# Designing a minibinder against a Thermaceae glutaredoxin domain

A cysteine in a loop, just ahead of a glycine and a proline that begin a helix, is the landmark of this site on a glutaredoxin domain-containing protein from Thermaceae. We approach it with a helical minibinder of 94 residues.

The target sequence is: MVRVYGIPGCGPCEIVKMFLAQKGVPFEFVNAREDEEALKKVTALAGSPTAGVVLEWEGGTEVIRGVSPASLHAWLARYRGKEA

The starting binder is: SMEEIARDFLGVMAQMPKDRRERDRIARQMIEQAEDPEELARVLEEVIREIERLIRDGRRRGEVTDRELRDLRELLPQVQQVLRDLRRHIRRHQ

The two are predicted to dock like this:
């Protein structure tokens, strides 16, 4: 289970959601436009709520500032327990 | 490996919205927000090669249904257009 914090419709957010859906990873989207704590989290970690997305799960937190297929691939390996 | 990364991203590209305006908006942001545009270009090139292989061989090998083949034929020009736009972006911002 992954929590995805970001602004609906932003490119990196949509790419992440499509990636998680395609890989069968259950996720919950937290709309930073409507959630003050989510907005603070994205802004603090990514620098901008419109250019970044935060992934949060039991294993940690990942900040996605842009589109990188290699980074998503590597993150998925960490999420699924391929790396501690 | 580049092949695994491309396979992941083929799946992403296949889930792009059917609405043209929304698809174009996401594609533009993908290009503008690429962390490493040249690496994204290499990934898209590999995605195109995999789509072409599936179109050529996928039915015969039992890898795709007739519906999936039709979807791939529609997807191929879309990915090609994104790659062309990305290459233009790279040239403009080098």
């Amino acid at each position: 289970m992954v929590r995805v914090y970001g602004i609906p419709g932003c490119g990196p957010c949509e790419i992440v959601k499509m990636f998680l859906a395609q890989k069968g990873v259950p996720f919950e989207f937290v709309n930073a436009r409507e959630d003050e704590e989510a907005l603070k989290k994205v802004t603090a970690l990514a620098g901008s709520p419109t250019a970044g997305v935060v992934l949060e799960w039991e294993g940690g937190t990942e900040v996605i500032r842009g589109v990188s297929p290699a980074s998503l691939h590597a993150w998925l390996a960490r999420y699924r327990g391929k790396e501690a | 490996s580049m092949e695994e990364i491309a396979r992941d991203f083929l799946g992403v590209m296949a889930q792009m919205p059917k609405d043209r305006r929304e698809r174009d908006r996401i594609a533009r942001q993908m290009i503008e927000q690429a962390e490493d545009p040249e690496e994204l270009a290499r990934v898209l090139e590999e995605v195109i090669r995999e789509i072409e292989r599936l179109i050529r061989d996928g039915r015969r090998r039992g890898e795709v249904t007739d519906r999936e083949l039709r979807d791939l034929r529609e997807l191929l020009p879309q990915v090609q257009q994104v790659l062309r736009d990305l290459r233009r972006h790279i040239r403009r911002h080098q």

All structures and outcomes here are computed, and none has been checked by experiment. Each step makes substitutions in the binder and compares the result with the current lead, the best design so far.

## Step 1: R61D

Is the interaction with the target likely to be reinforced by R61D? No, it is likely left as is. Neither side chain at this position in the binder's third helix keeps contact with the target, which probably explains why reversing the charge matters so little. The starting design remains the current lead.

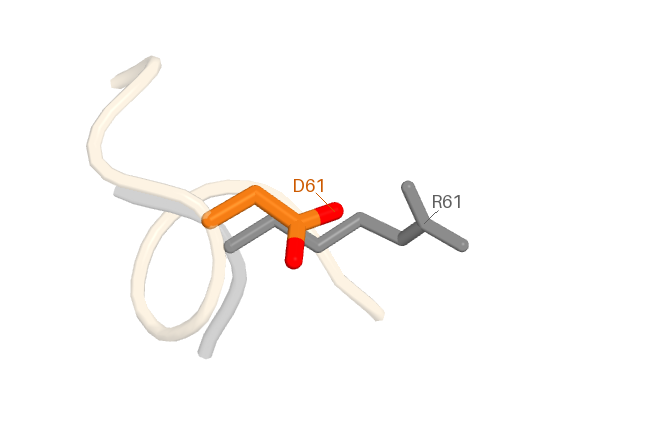
R61D, with no target residue near enough to draw; close-ups show the old side chain in gray, the new in orange and target residues in blue. Each close-up shows one of several predicted models, with close polar atoms joined by dashes; the discussion ignores those that don't recur across predictions.

## Step 2: E39Q

Does E39Q damage the interface? No, binding likely holds. In the binder's third helix, acid and amide alike only graze the target's A70. The binder's E35 gains a hydrogen bond to the target's S68, without evident benefit, and E39 stays.

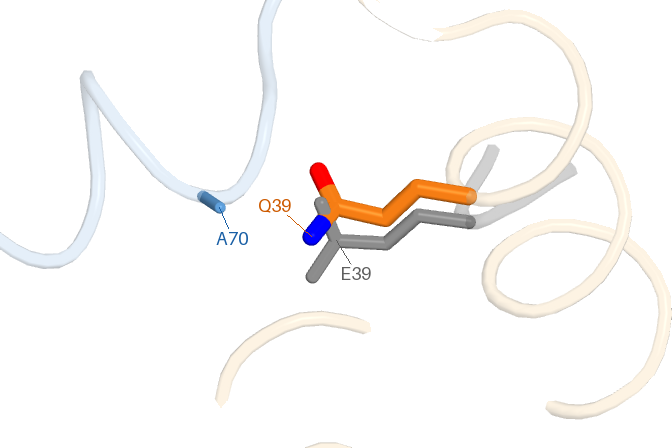
E39Q beside the target's A70.

## Step 3: E4D

How would you describe the impact of E4D on binding? Negligible, most likely. E4, in the binder's first helix, rests against the target's H73, which the shorter aspartate hardly reaches. That contact seems dispensable, and the current lead is unchanged.

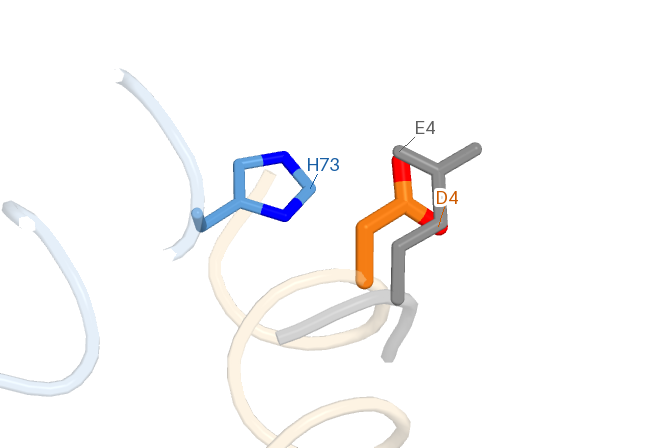
E4D beside the target's H73.

## Step 4: Q15R

Does Q15R make a better, worse or equivalent binder? A better one, by prediction. Q15, late in the binder's first helix, lies against the target's M18 and Q22. Arginine keeps both and adds A21, plausibly because its long chain can stretch along the target helix. Nearby, the binder's M30 takes over from its V12 in touching the target's I15. R15 joins the current lead.

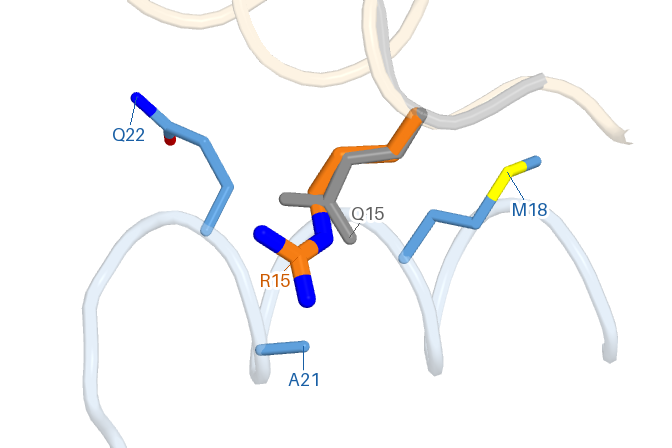
Q15R with the target's M18, A21 and Q22.

## Step 5: Q33N

Is Q33N likely to strengthen the interaction? No, it likely undermines it. In the binder's second helix, both residues touch the target's P12 and share a backbone hydrogen bond with its V67, so their own contacts do not explain the drop. The cause may lie nearby: the binder's E35 loses the target's G66, and its M30 shifts from the target's I15 to V67. Q33 stays.

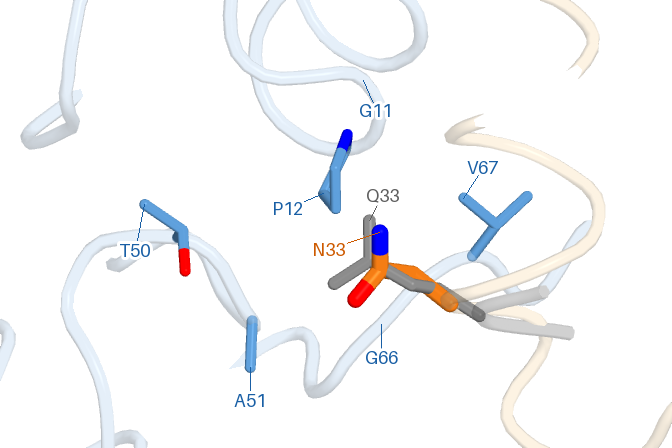
Q33N among the target's G11, P12, T50, A51, G66 and V67.

## Step 6: F9W

Can you tell whether F9W harms the interface? It does not, and likely benefits binding. F9, in the binder's first helix, touches only the target's P69. Tryptophan also reaches I15, F19, L72 and H73, and hydrogen-bonds to H73. Its larger ring system appears to fill a mostly hydrophobic hollow while offering an NH to the polar rim. Although the binder's E4 and I5 give up some packing, W9 is carried forward.

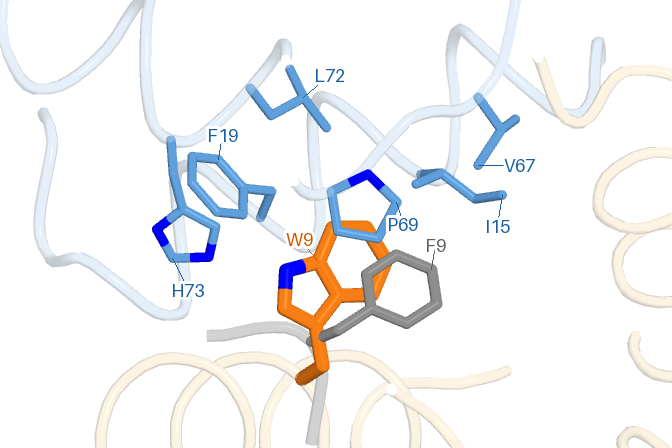
F9W with the target's I15, F19, V67, P69, L72 and H73.

## Step 7: Q33N

What is the impact of Q33N with W9 in place? Most likely negligible. Asparagine again preserves the contacts with the target's P12 and V67, and this time no neighboring contact is lost. The effect of a substitution can apparently depend on its surroundings. The current lead keeps Q33.

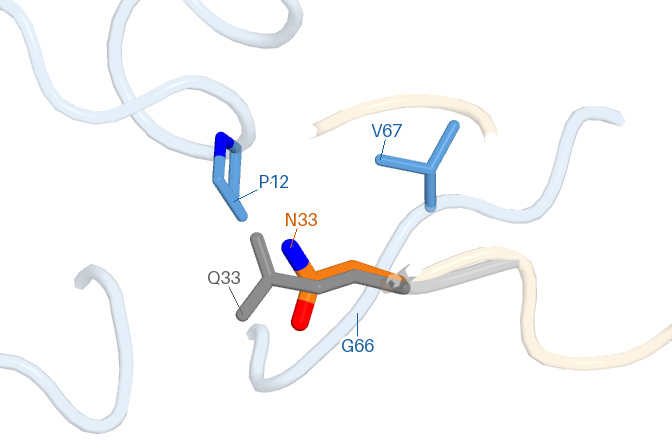
Q33N with the target's P12, G66 and V67.

## Step 8: D24E, E35W and Q81R

Taken together, do D24E, E35W and Q81R give a better, worse or equivalent binder? The prediction is a better one. Binder positions 24 and 81, in the second and fourth helices, make no lasting target contact before or after.

In the loop following the binder's second helix, E35 touches the target's G66 and S68 and hydrogen-bonds to S71. W35 instead lies against R65 and S68, keeping the backbone hydrogen bond with V67. The binder's Q33 also gains a hydrogen bond to the backbone of the target's T50. An aromatic ring suits an arginine neighbor, but no substitution can be credited separately. All three enter the current lead.

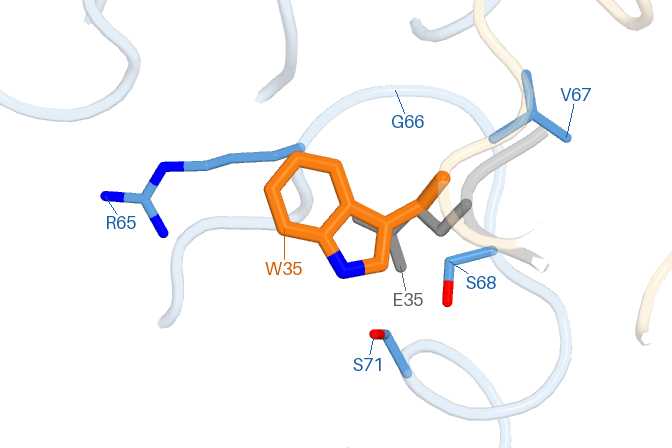
E35W with the target's R65, G66, V67, S68 and S71.

## Step 9: I26K

Is I26K likely to reinforce the interaction? No, it likely undermines it severely. I26, in the binder's second helix, sits against the target's E14, so lysine might seem to offer a salt bridge. Yet the variant yields no reliable bound structure, leaving no contacts to read. Perhaps a charge fits poorly so near the target's hydrophobic I15 and M18. I26 stays.

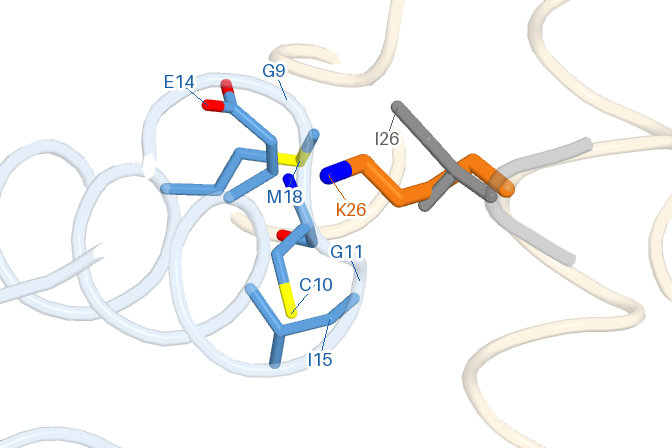
I26K, laid onto the earlier design's pose, near the target's G9, C10, G11, E14, I15 and M18.

## Step 10: R15H, Q33L and L40W

Do R15H, Q33L and L40W together damage the interface? Yes, binding likely suffers badly. H15 keeps arginine's contacts with the target's M18, A21 and Q22. L33 still touches the target's P12 but loses the hydrogen bonds to T50 and V67. In the binder's third helix, W40 retains leucine's contact with the target's P69, adds S68 and hydrogen-bonds to the V67 backbone.

The binder's W35 also loses its backbone bond with V67. Disrupted backbone pairing is a plausible cause, though the blame cannot be divided, and none of the three is kept.

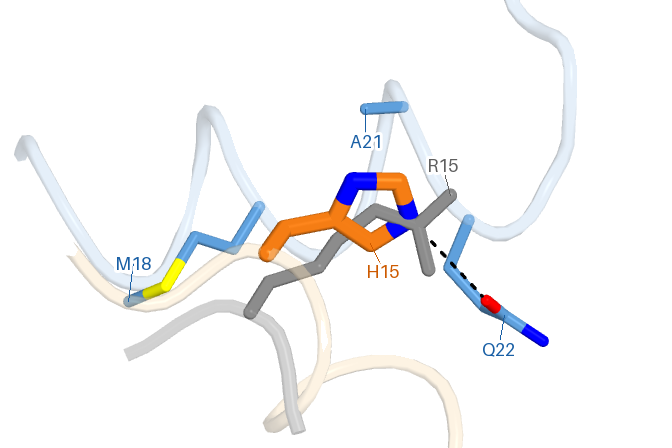
R15H with the target's M18, A21 and Q22.

## Step 11: A34T

How does A34T affect binding? Very negatively, most likely. A34, in the binder's loop, only brushes the target's V67. Threonine hydrogen-bonds to that residue's backbone, but the binder's W35 loses its own bond there, and its Q33 lets go of the target's T50. The branched side chain may distort a closely fitted loop, so that the new bond costs more than it brings. A34 stays.

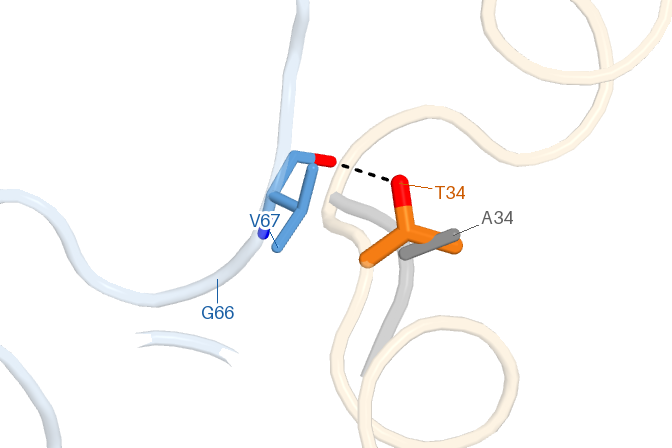
A34T beside the target's G66 and V67.

## Step 12: V12L

Is the V12L binder better, worse or equivalent? It is predicted to be far worse. V12, in the first helix, nestles against the target's M18 and F19, and leucine adds I15. However, the binder's W9 loses F19 and its hydrogen bond to H73, while its R15 loses M18. The extra bulk seems to crowd both neighbors out of place, so V12 stays.

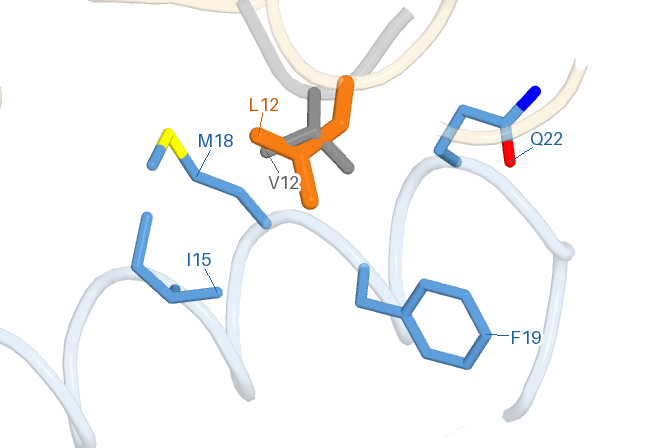
V12L with the target's I15, M18, F19 and Q22.

## Step 13: I5K, W9L and W35M

Are I5K, W9L and W35M likely to strengthen the interaction? No, together they likely weaken it greatly. In the current lead, I5 leans on the target's H73, W9 fills the hollow beside it, and W35 covers the target's R65 and S68. The variant cannot be placed on the target with confidence. Losing both large rings while adding a charge may be responsible, but the effects cannot be separated, and all three are dropped.

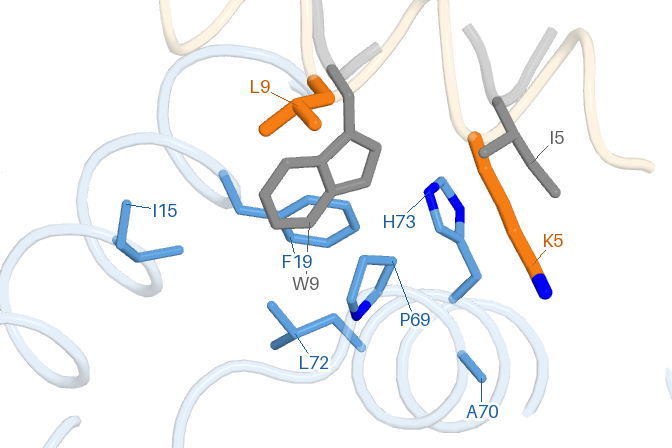
W9L and I5K, laid onto the earlier design's pose, near the target's I15, F19, P69, A70, L72 and H73.

## Step 14: W9F

Does W9F hurt the interface? Yes, binding likely suffers. Phenylalanine retreats to the target's P69, giving up I15, F19, L72 and H73, hydrogen bond included. The binder's E4 and I5 recover their earlier packing, which evidently does not compensate. This reversal supports the reading of step 6, and W9 stays.

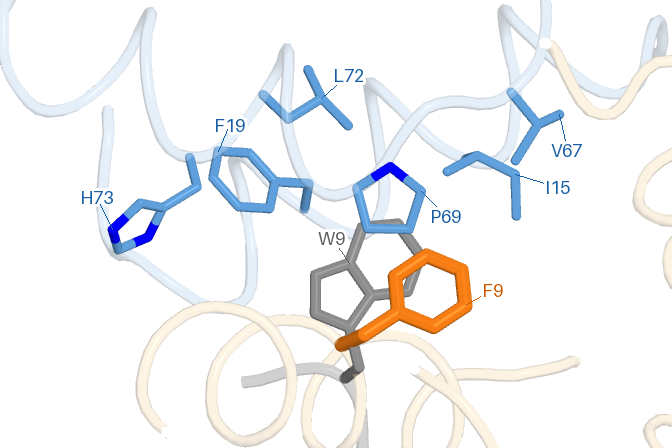
W9F with the target's I15, F19, V67, P69, L72 and H73.

## Step 15: Q29T

What impact would you expect from Q29T? A negative one, most likely. Q29, in the binder's second helix, touches the target's G11 and hydrogen-bonds to its backbone. Threonine touches G11 and P12 but lacks that bond, probably being too short to reach. Q29 stays.

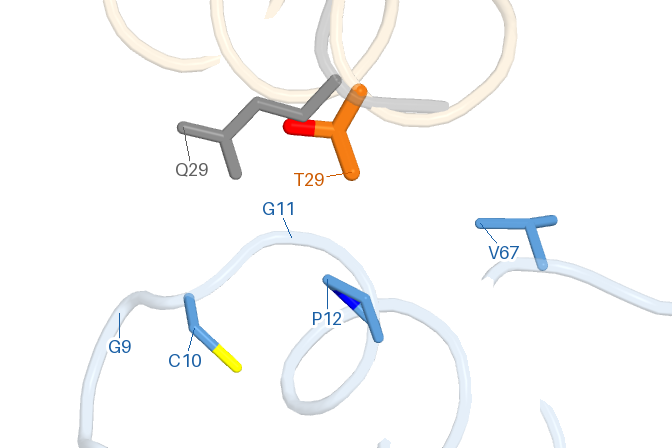
Q29T near the target's G9, C10, G11, P12 and V67.

## Step 16: R15E

Would R15E give a better, worse or equivalent binder? A worse one, as modelled. The binder's R15 spans the target's M18, A21 and Q22 and hydrogen-bonds to Q22, whereas glutamate keeps only M18. Shorter reach, reversed charge or both may be responsible. R15 stays.

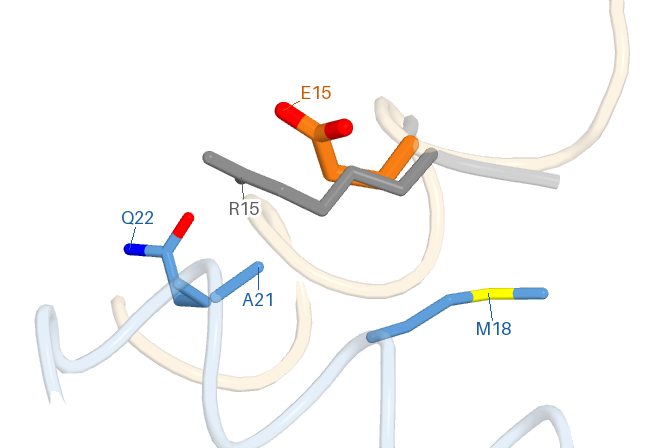
R15E with the target's M18, A21 and Q22.

## Step 17: G11H

Is the interaction likely to be reinforced by G11H in the binder's first helix? No, it is likely undermined. Glycine scarcely meets the target's Q22, while histidine settles against it. Nothing else is lost, so the contacts leave the decline unexplained. The glycine stays.

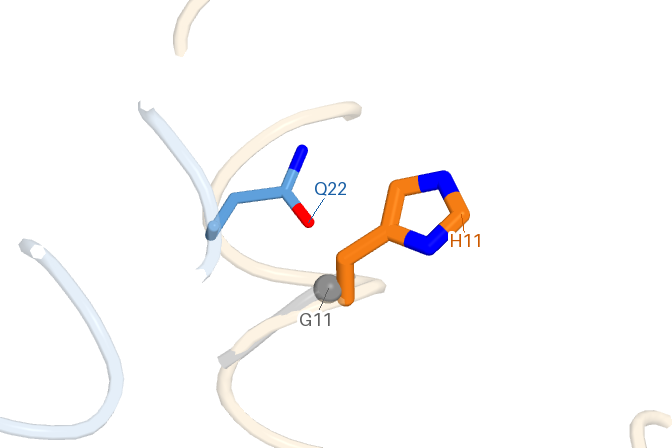
The binder's G11H beside the target's Q22.

## What this target wants from a binder

The best design comes from step 8 and carries F9W, Q15R, D24E, E35W and Q81R. It is predicted to be far better than the start, with a confidently modelled interface.

Its sequence is: SMEEIARDWLGVMARMPKDRRERERIARQMIEQAWDPEELARVLEEVIREIERLIRDGRRRGEVTDRELRDLRELLPQVQRVLRDLRRHIRRHQ

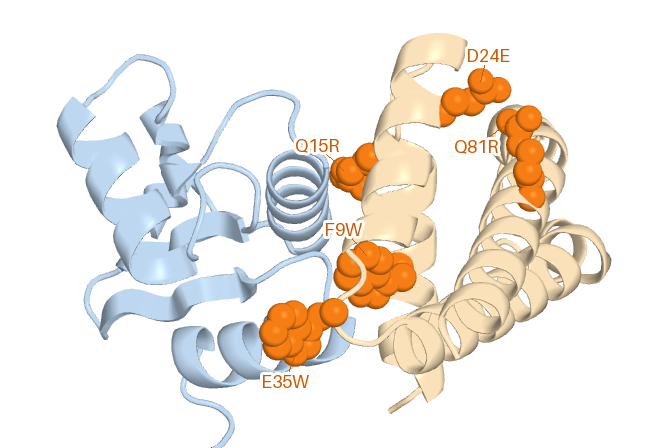
The final complex, with the target in pale blue, the binder in pale orange and side chains that differ from the start as orange spheres.

Along the binder's first helix, the predictions favor tryptophan at position 9, filling the hollow formed by the target's I15, F19, P69, L72 and H73. They prefer compact valine at 12 and long arginine at 15, reaching across the target's M18, A21 and Q22. The binder's D8 forms a salt bridge with the target's K23, though it is never varied.

In the second helix and the following loop, they favor isoleucine over lysine at 26, glutamine at 29 to reach the target's G11 backbone, and small alanine at 34. Binder positions 33 and 35 pair with the backbone of the target's V67. Glutamine is the safer choice at 33, and tryptophan at 35 is supported only as part of a combined change.

The predictions discourage extra bulk at binder positions 11, 12 and 34, shorter side chains at 9 and 29, glutamate at 15, and changes that break the pairing with the target's V67. A new contact appears to be worth little when it displaces those already holding the interface together.